# Shaping a nanobody interface against a Lysobacter LprI-like protein

The target was a *Lysobacter* protein containing a lysozyme inhibitor LprI-like N-terminal domain, and the sequence used may represent only one domain.

Target sequence: MTRPSYDHCLEQTEGVTPAIQECVDTEYEYQDKRLNDAYKALLTKLPQERHDGLREQQRAWIKKRDADCDTGPEPGQGQTLEANACLVDMTAARAGELEAMLAGA

The site was mostly helical. It combined acidic residues (Glu29, Asp32, Asp66, Asp70), basic ones (Lys40, Arg59) and nonpolar surface from Tyr28, Tyr39, Ile62 and Leu87.

Starting nanobody: EVQLVESGGGLVQPGGSLRLSCAASGRNFDRYDMGWFRQAPGKGRELVASIRAGSGITYYPDSVEGRFTISRDNAKRMVYLQMNSLRAEDTAVYYCAARERGGPPDDYDYWGQGTQVTVSS

Here is the predicted structure of the unmutated complex.
Amino acid sequence: MTRPSYDHCLEQTEGVTPAIQECVDTEYEYQDKRLNDAYKALLTKLPQERHDGLREQQRAWIKKRDADCDTGPEPGQGQTLEANACLVDMTAARAGELEAMLAGA
Amino acid sequence: EVQLVESGGGLVQPGGSLRLSCAASGRNFDRYDMGWFRQAPGKGRELVASIRAGSGITYYPDSVEGRFTISRDNAKRMVYLQMNSLRAEDTAVYYCAARERGGPPDDYDYWGQGTQVTVSS
Repeated sequence: MTRPSYDHCLEQTEGVTPAIQECVDTEYEYQDKRLNDAYKALLTKLPQERHDGLREQQRAWIKKRDADCDTGPEPGQGQTLEANACLVDMTAARAGELEAMLAGA
Repeated sequence: EVQLVESGGGLVQPGGSLRLSCAASGRNFDRYDMGWFRQAPGKGRELVASIRAGSGITYYPDSVEGRFTISRDNAKRMVYLQMNSLRAEDTAVYYCAARERGGPPDDYDYWGQGTQVTVSS
């Protein structure tokens, strides 16, 4: 899940769009690193023959995330912000999924 | 999907400098992590610089640290590699590459055709 510090950051913005975007960017960097770390740990733990399957799952997940969080061709600032928050939420959920796979492996 | 075109390669003497450019077209350039790779004859491709979307955090391997600088301009959809203090071992084809965020680490999806850099007396 996303961190409590993300929620606190958003509360401090009082709806100011540039401040919200800063909170979102900071949380995305954390969740992206968390996701990458879990993926690398899975590659270490899984036998070689499972690596291609994991890679394909991750690429399929990216397509789904990017489609679900799509802004369309000419987004306004608010639409861009919502899409970026969507990317944070989906990346945090996926990081949790990969971490769960590590624990159950 | 993004298309990448490199330019700026050429012949340069040891100690010299070159600036490579990479023009990107397509959607969502601001969501791609960007990298520069090089490939010398008979060798595999080697990452020499990367820059993250959003944060702009950069990475360099030890072989080029302090000599190469990556930058990006999202408004112009450009990525640059400033190469200083060039050495003969920097001779290679240099590729611009893009990685969709959240993909497998170090797994770049889109590649340019490459630009030759030759460092020779």

Numbering is sequential along each chain and follows no antibody scheme. All structures and effects on binding are computed estimates, presumably reasonable but never measured.

All three binding loops initially reached the target. Arg27 and Arg31 of CDR1 engaged the region around target Asp70, while Arg52 and Ser55 of CDR2 met target Glu29. CDR3 made contacts from Arg99 through to Asp109. Each trial modified the current lead, the best design so far, and was compared with it.

## Contacts across the three loops

Trial 1, Arg31Phe/Pro105Leu, made predicted binding much weaker. Arg31 had hydrogen-bonded to the backbone of target Cys69, which a phenyl ring cannot do, and Pro105 had rested against target Asn36, Tyr39 and Lys40. The variant could not be placed reliably, and either change may have been responsible.

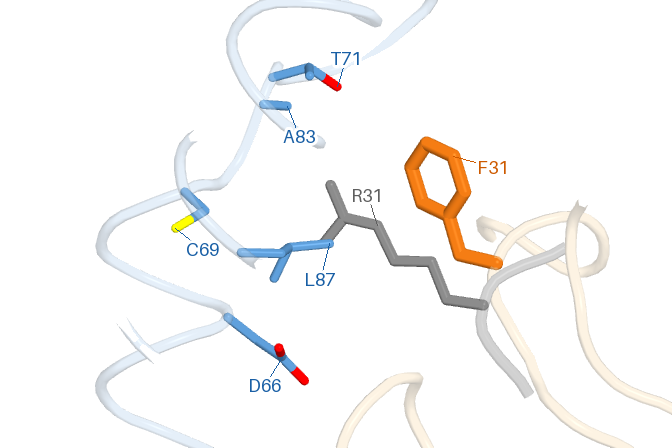
Arg31Phe near target Cys69 and Leu87, with the old side chain gray, the new one orange and target residues blue. Only one of the repeated predictions is pictured each time, with dashes for its possible hydrogen bonds; the text follows the consensus of the predictions, so the two can differ.

In trial 2, Arg52Thr/Glu100Thr left the modelled interaction about the same and was not kept. Arg52's salt bridges to target Glu29 and Asp32 disappeared, as did Ser55's hydrogen bond. Thr100 still touched target Ile62 but placed no negative charge beside target Asp66, and the Gly102 backbone gained a hydrogen bond to target Asp32. Gains and losses may have cancelled.

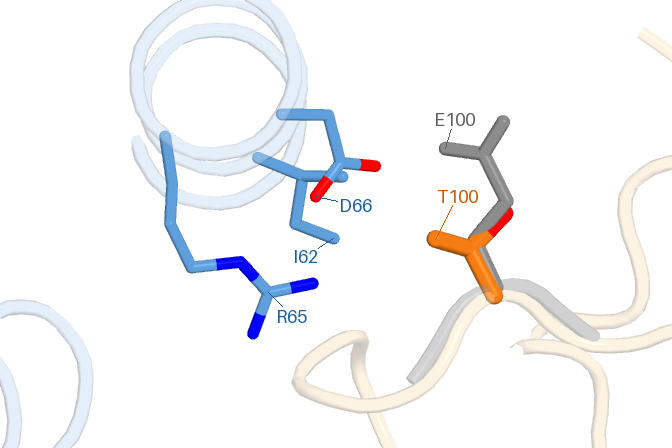
Glu100Thr beside target Ile62, Arg65 and Asp66.

Ala53Val/Pro104Gly, in trial 3, was computed to be highly unfavorable. Ala53 had only grazed target Glu29, whereas Pro104 had lain against target Tyr39, Arg55 and Gln58. No dependable complex emerged. Three consecutive glycines may have loosened CDR3, although the bulkier valine could also have contributed.

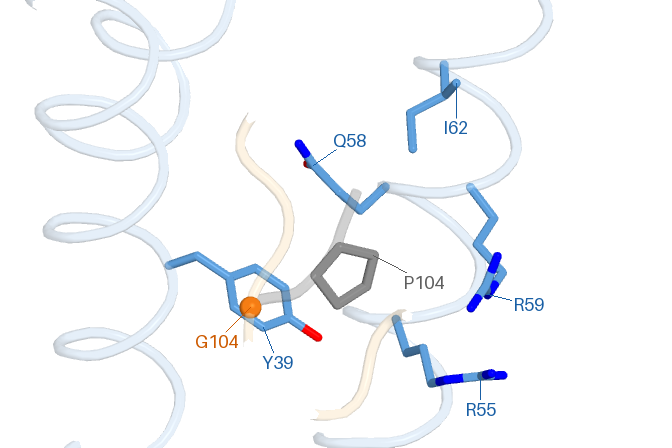
Pro104Gly, overlaid on the earlier pose, near target Tyr39, Arg55 and Gln58.

## The middle of CDR3 and its neighbors

With Gly103Leu/Pro105Ser in trial 4, the modelled interaction became much stronger. Where glycine had offered little contact, Leu103 nestled against target Tyr39, Arg55, Gln58 and Arg59. Ser105 made no lasting contact, but Pro104 took over the patch of target Asn36, Tyr39 and Lys40. The added packing plausibly outweighed the loss of salt bridges from Asp107 and Asp109 to the target arginines. Both changes were carried forward in the current lead.

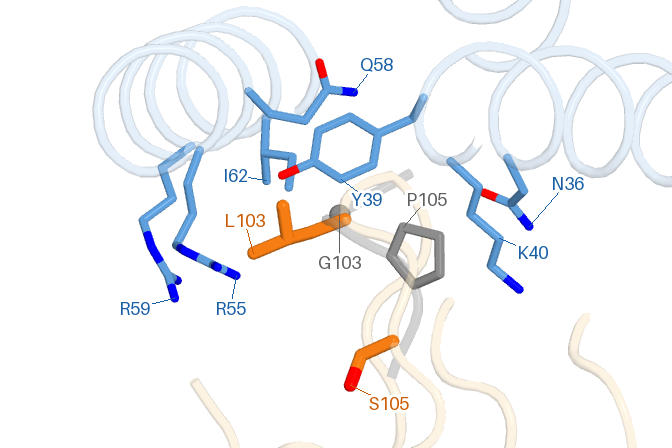
Gly103Leu/Pro105Ser among target Asn36, Tyr39, Gln58 and Arg59.

Predicted binding was far weaker after trial 5, Arg101Asn/Leu103Met. Asn101 kept the backbone hydrogen bond to target Arg65 and formed one to target Tyr28, but this short, neutral residue lost arginine's salt bridges to target Glu29 and Asp32. Met103 touched target Gln58 and Ile62, giving up leucine's other partners.

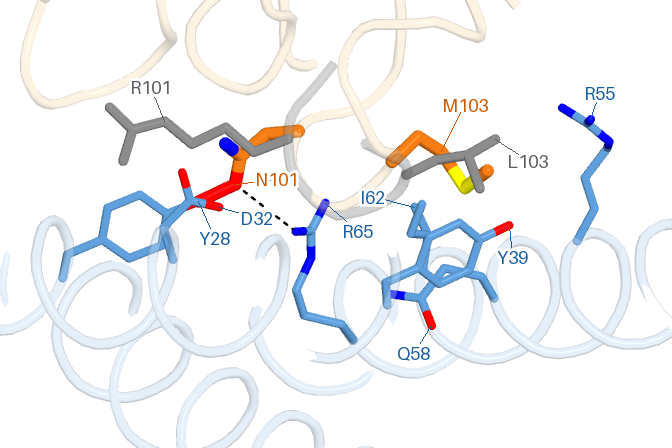
Arg101Asn/Leu103Met with target Tyr28, Asp32, Gln58 and Ile62.

Trial 6 introduced Gly54Pro/Arg101Asp, which was computed to be strongly unfavorable. No credible binding mode was found. Aspartate would probably be repelled by the target acids that had paired with Arg101, while proline may have strained CDR2 near target Asp25.

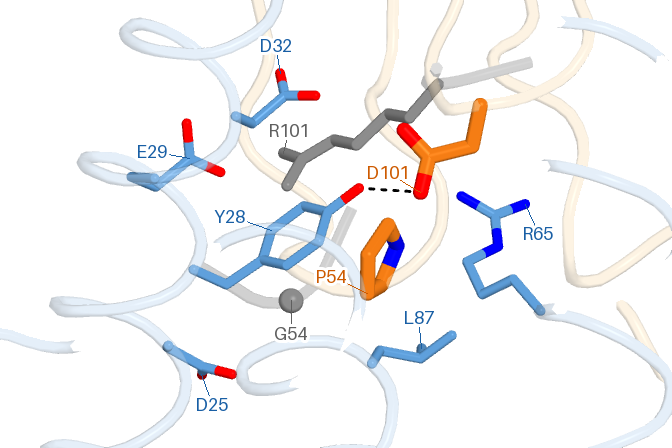
Gly54Pro/Arg101Asp near target Asp25, Glu29 and Asp32.

Arg31Lys/Pro104Ala greatly weakened the modelled interaction in trial 7, leaving the nanobody's position uncertain. In the current lead, Arg31 bridged to target Asp66 while bonding to the Cys69 backbone. Lysine keeps the charge but lacks arginine's broad hydrogen-bonding group, and alanine offers target Tyr39 less surface than proline.

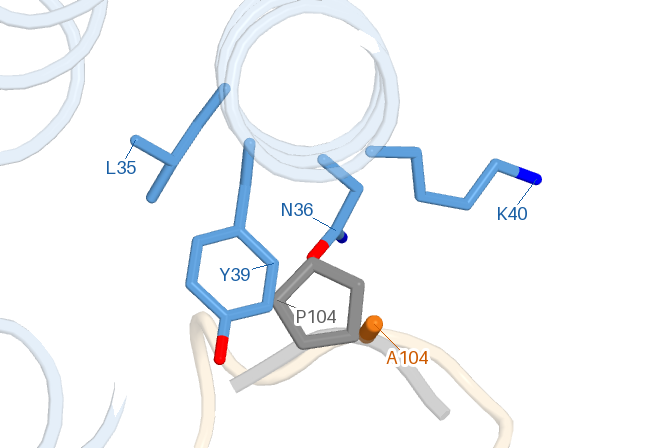
Pro104Ala beside target Asn36, Tyr39 and Lys40.

In trial 8, Ser55Met/Arg101Asn gave much weaker predicted binding and no trustworthy complex. Methionine removed the hydroxyl suited to bonding with target Glu29, and asparagine removed a positive charge directed at the same acid.

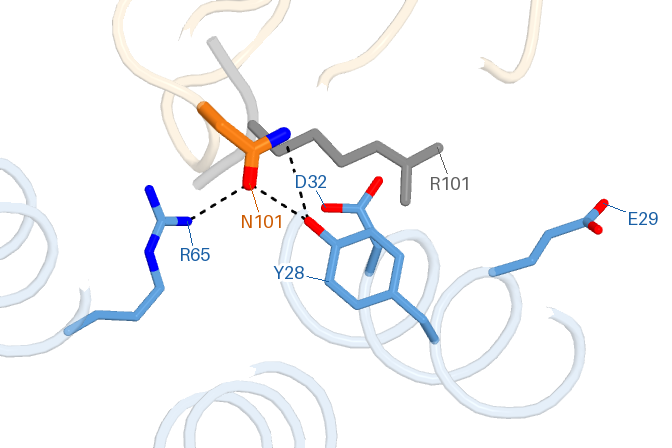
Arg101Asn with target Tyr28, Glu29 and Asp32.

Leu103Tyr/Pro104Met was computed to be very unfavorable in trial 9. Both original residues had leaned on target Tyr39. Their larger replacements may have crowded the helical surface, but the model was too uncertain to show this.

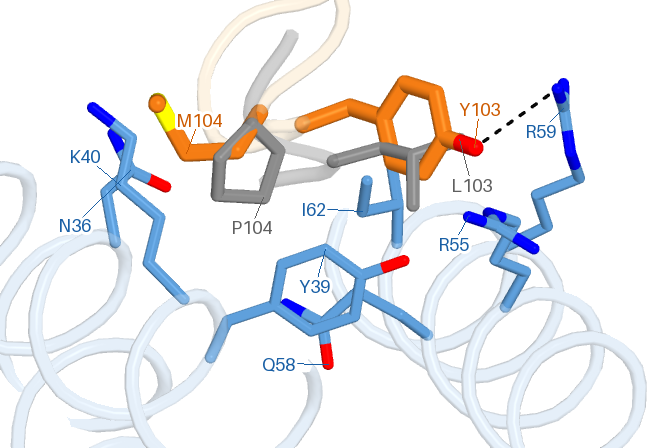
Leu103Tyr/Pro104Met near target Tyr39, Lys40 and Arg59.

The modelled interaction weakened sharply with Ser55Gly/Leu103Asp in trial 10, and no clear arrangement emerged. Glycine removed the side chain contacting target Glu29. Despite the nearby target arginines, aspartate was probably a poor substitute for leucine's nonpolar surface.

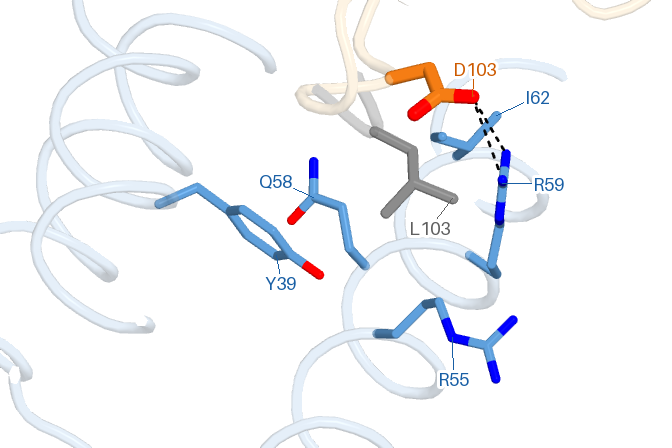
Leu103Asp among target Tyr39, Arg55 and Arg59.

Trial 11, Leu103Met/Asp106Asn, left predicted binding far weaker. Met103 retained most of leucine's partners but exchanged target Tyr39 for Ile62, while neither residue at 106 held a contact. Methionine's flexibility or the lost charge might matter, but the contacts do not explain so large an effect.

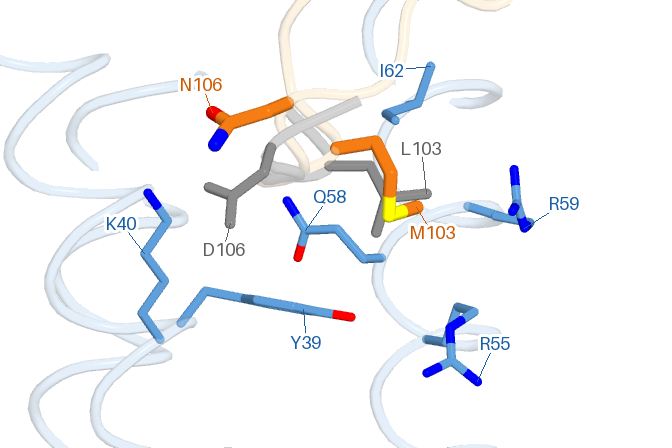
Leu103Met/Asp106Asn with target Tyr39, Lys40 and Ile62.

## CDR2 and the surrounding loops

For trial 12, Arg52Ser/Ala53Ser was computed to be highly unfavorable. Both serines merely brushed the target, Arg52's salt bridges vanished, and Ser55 lost its packing against target Glu29. Losing Arg52 had been tolerated in trial 2, so its value may depend on the accompanying change and the rest of the design.

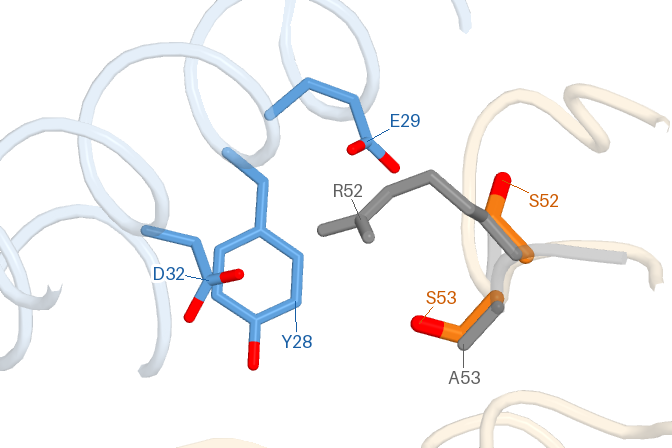
Arg52Ser/Ala53Ser beside target Tyr28, Glu29 and Asp32.

Arg31Glu/Arg52Lys made predicted binding much weaker in trial 13, with no reliable placement. Glu31 reversed the charge that had paired with target Asp66, and lysine may have spanned target Glu29 and Asp32 less readily than arginine.

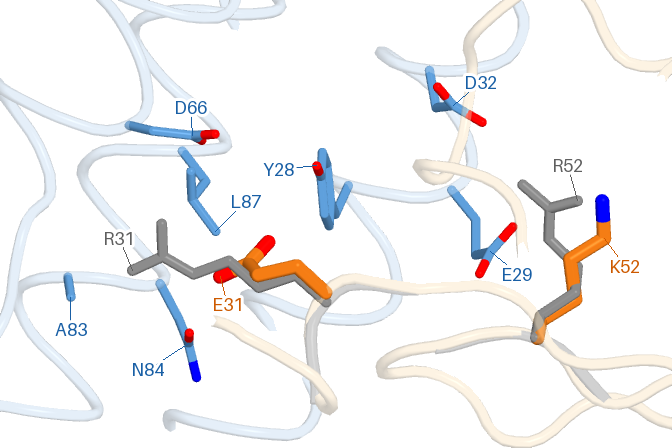
Arg31Glu/Arg52Lys, overlaid on the earlier pose, near target Glu29, Asp32 and Asp66.

In trial 14, Ser55Glu/Pro104Thr greatly weakened the modelled interaction and left the geometry unresolved. Glutamate probably repelled serine's former partner, target Glu29, while branched threonine replaced the ring that had fitted against target Asn36 and Tyr39.

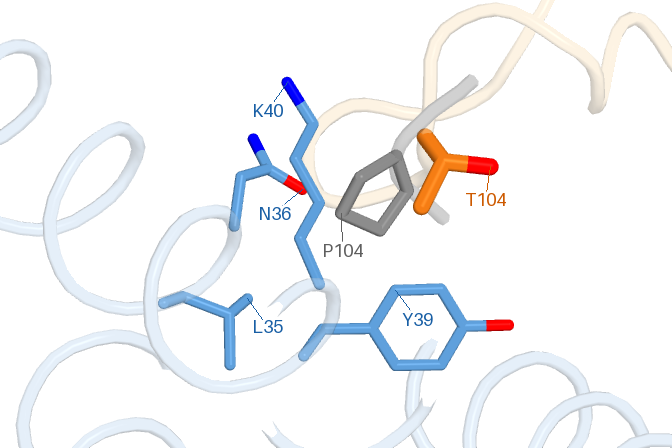
Pro104Thr near target Asn36, Tyr39 and Lys40.

Predicted binding became far weaker with Ile57Ser/Asp109Ala in trial 15, which yielded no convincing complex. Neither residue steadily touched the target in the current lead, so direct contacts offer no explanation.

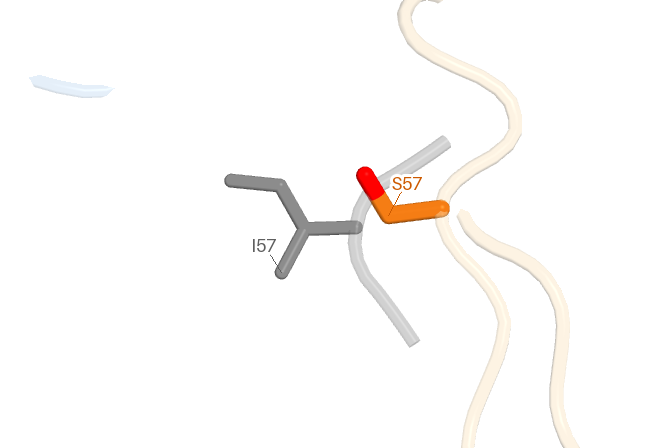
Ile57Ser, with no target residue close enough to be drawn.

Trial 16, Ser55Asn/Pro104Lys, was computed to be strongly unfavorable. Asparagine may not have reproduced serine's hydrogen bond to target Glu29, and lysine would bring positive charge near target Lys40. Without a dependable structure, both explanations remained tentative.

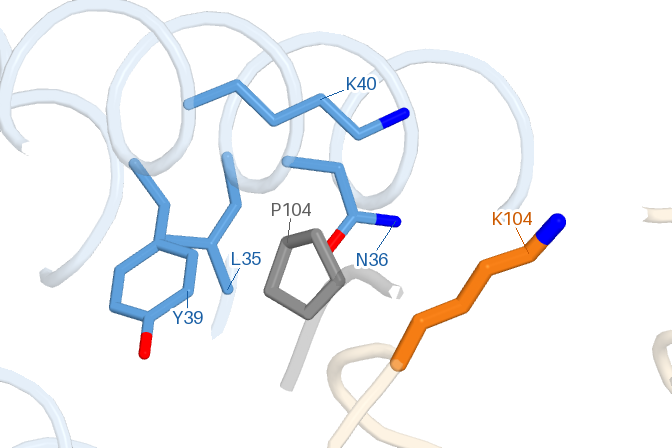
Pro104Lys beside target Asn36, Tyr39 and Lys40.

## CDR3 along the target helices

Arg101Glu/Leu103Arg made the modelled interaction much weaker in trial 17, and the binding mode was unclear. Both changes invited repulsion: Glu101 replaced a partner of target Glu29 and Asp32, and Arg103 replaced a leucine lying against target Arg55 and Arg59.

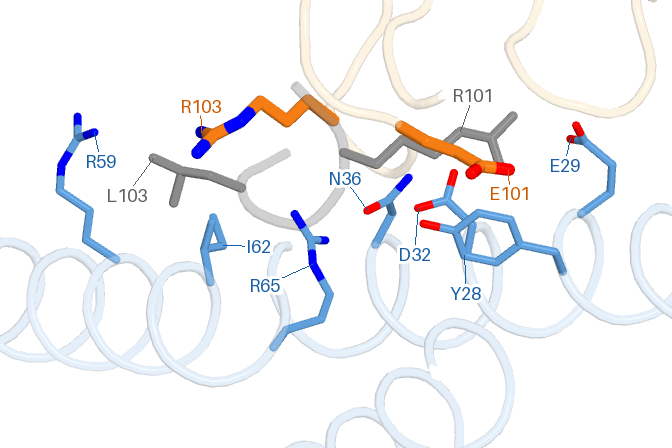
Arg101Glu/Leu103Arg, overlaid on the earlier pose, with target Glu29, Asp32 and Arg59.

In trial 18, Glu100Thr/Pro104Gly gave stronger predicted binding and became the current lead. Thr100 preserved contact with target Ile62 while removing the like charge near target Asp66. Gly104 traded proline's packing for a backbone hydrogen bond to target Asn36, and Asp106 gained a salt bridge to target Lys40. Leu103 left target Tyr39, Arg55 and Gln58 to lie against Arg59 and Ile62.

Neither change was tested alone. The contrast with trial 3 suggests that glycine at 104 depends on context, such as having leucine beside it, Thr100 nearby or no valine at 53.

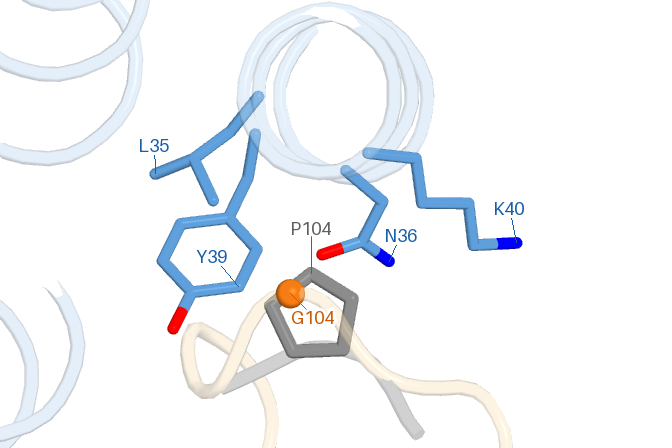
Pro104Gly near target Asn36, Tyr39 and Lys40.

Thr100Arg/Ser105Pro was computed to be very unfavorable in trial 19, and the variant could not be positioned with confidence. Arginine may have been too large for threonine's place against target Ile62. Ser105 had only skimmed target Asn36, but proline could have restricted the neighboring backbone.

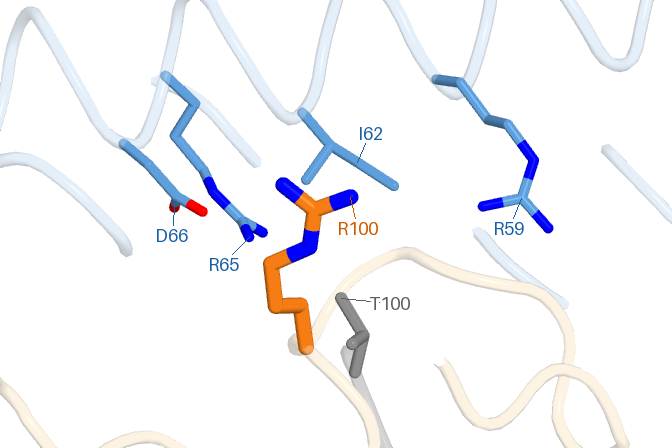
Thr100Arg among target Arg59, Ile62 and Asp66.

## The interface as a whole

The best design came from trial 18 and carried Glu100Thr/Gly103Leu/Pro104Gly/Pro105Ser. Its interface was modelled confidently, and its predicted binding was much stronger than that of the starting nanobody.

Final nanobody: EVQLVESGGGLVQPGGSLRLSCAASGRNFDRYDMGWFRQAPGKGRELVASIRAGSGITYYPDSVEGRFTISRDNAKRMVYLQMNSLRAEDTAVYYCAARTRGLGSDDYDYWGQGTQVTVSS

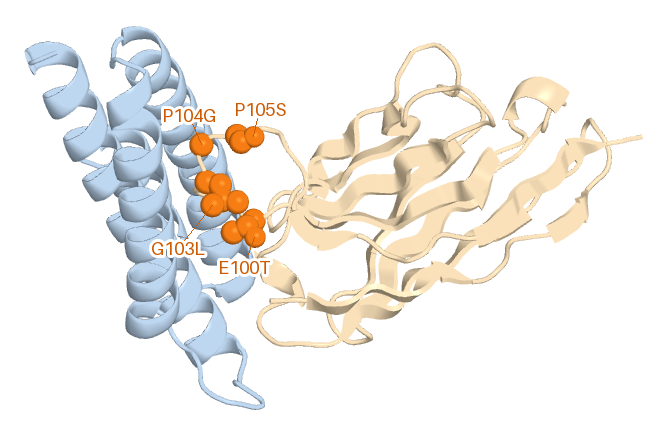
The final complex, with the target pale blue, the nanobody pale orange and side chains that differ from the start as orange spheres.

The predictions favored arginines facing the target's acids: binder Arg27 at Asp70, Arg31 at Asp66, and Arg52, Arg99 and Arg101 around Glu29 and Asp32. A small hydroxyl side chain at binder position 55 also served target Glu29. Arg27 and Arg99 were never varied, so their roles rest on modelled contacts alone.

In CDR3, the favored combination placed compact, neutral Thr100 against target Ile62 and nonpolar Leu103 against target Arg59 and Ile62. Gly102 and Gly104 offered backbone hydrogen bonds to target Gln58 and Asn36, followed by small Ser105 and an acidic Asp106 for target Lys40.

Because changes came in pairs, individual liabilities remain inferences. The predictions nevertheless argued against acids at binder positions 31, 55 and 101, against replacing Arg101 or Leu103, and against bulky side chains at 104.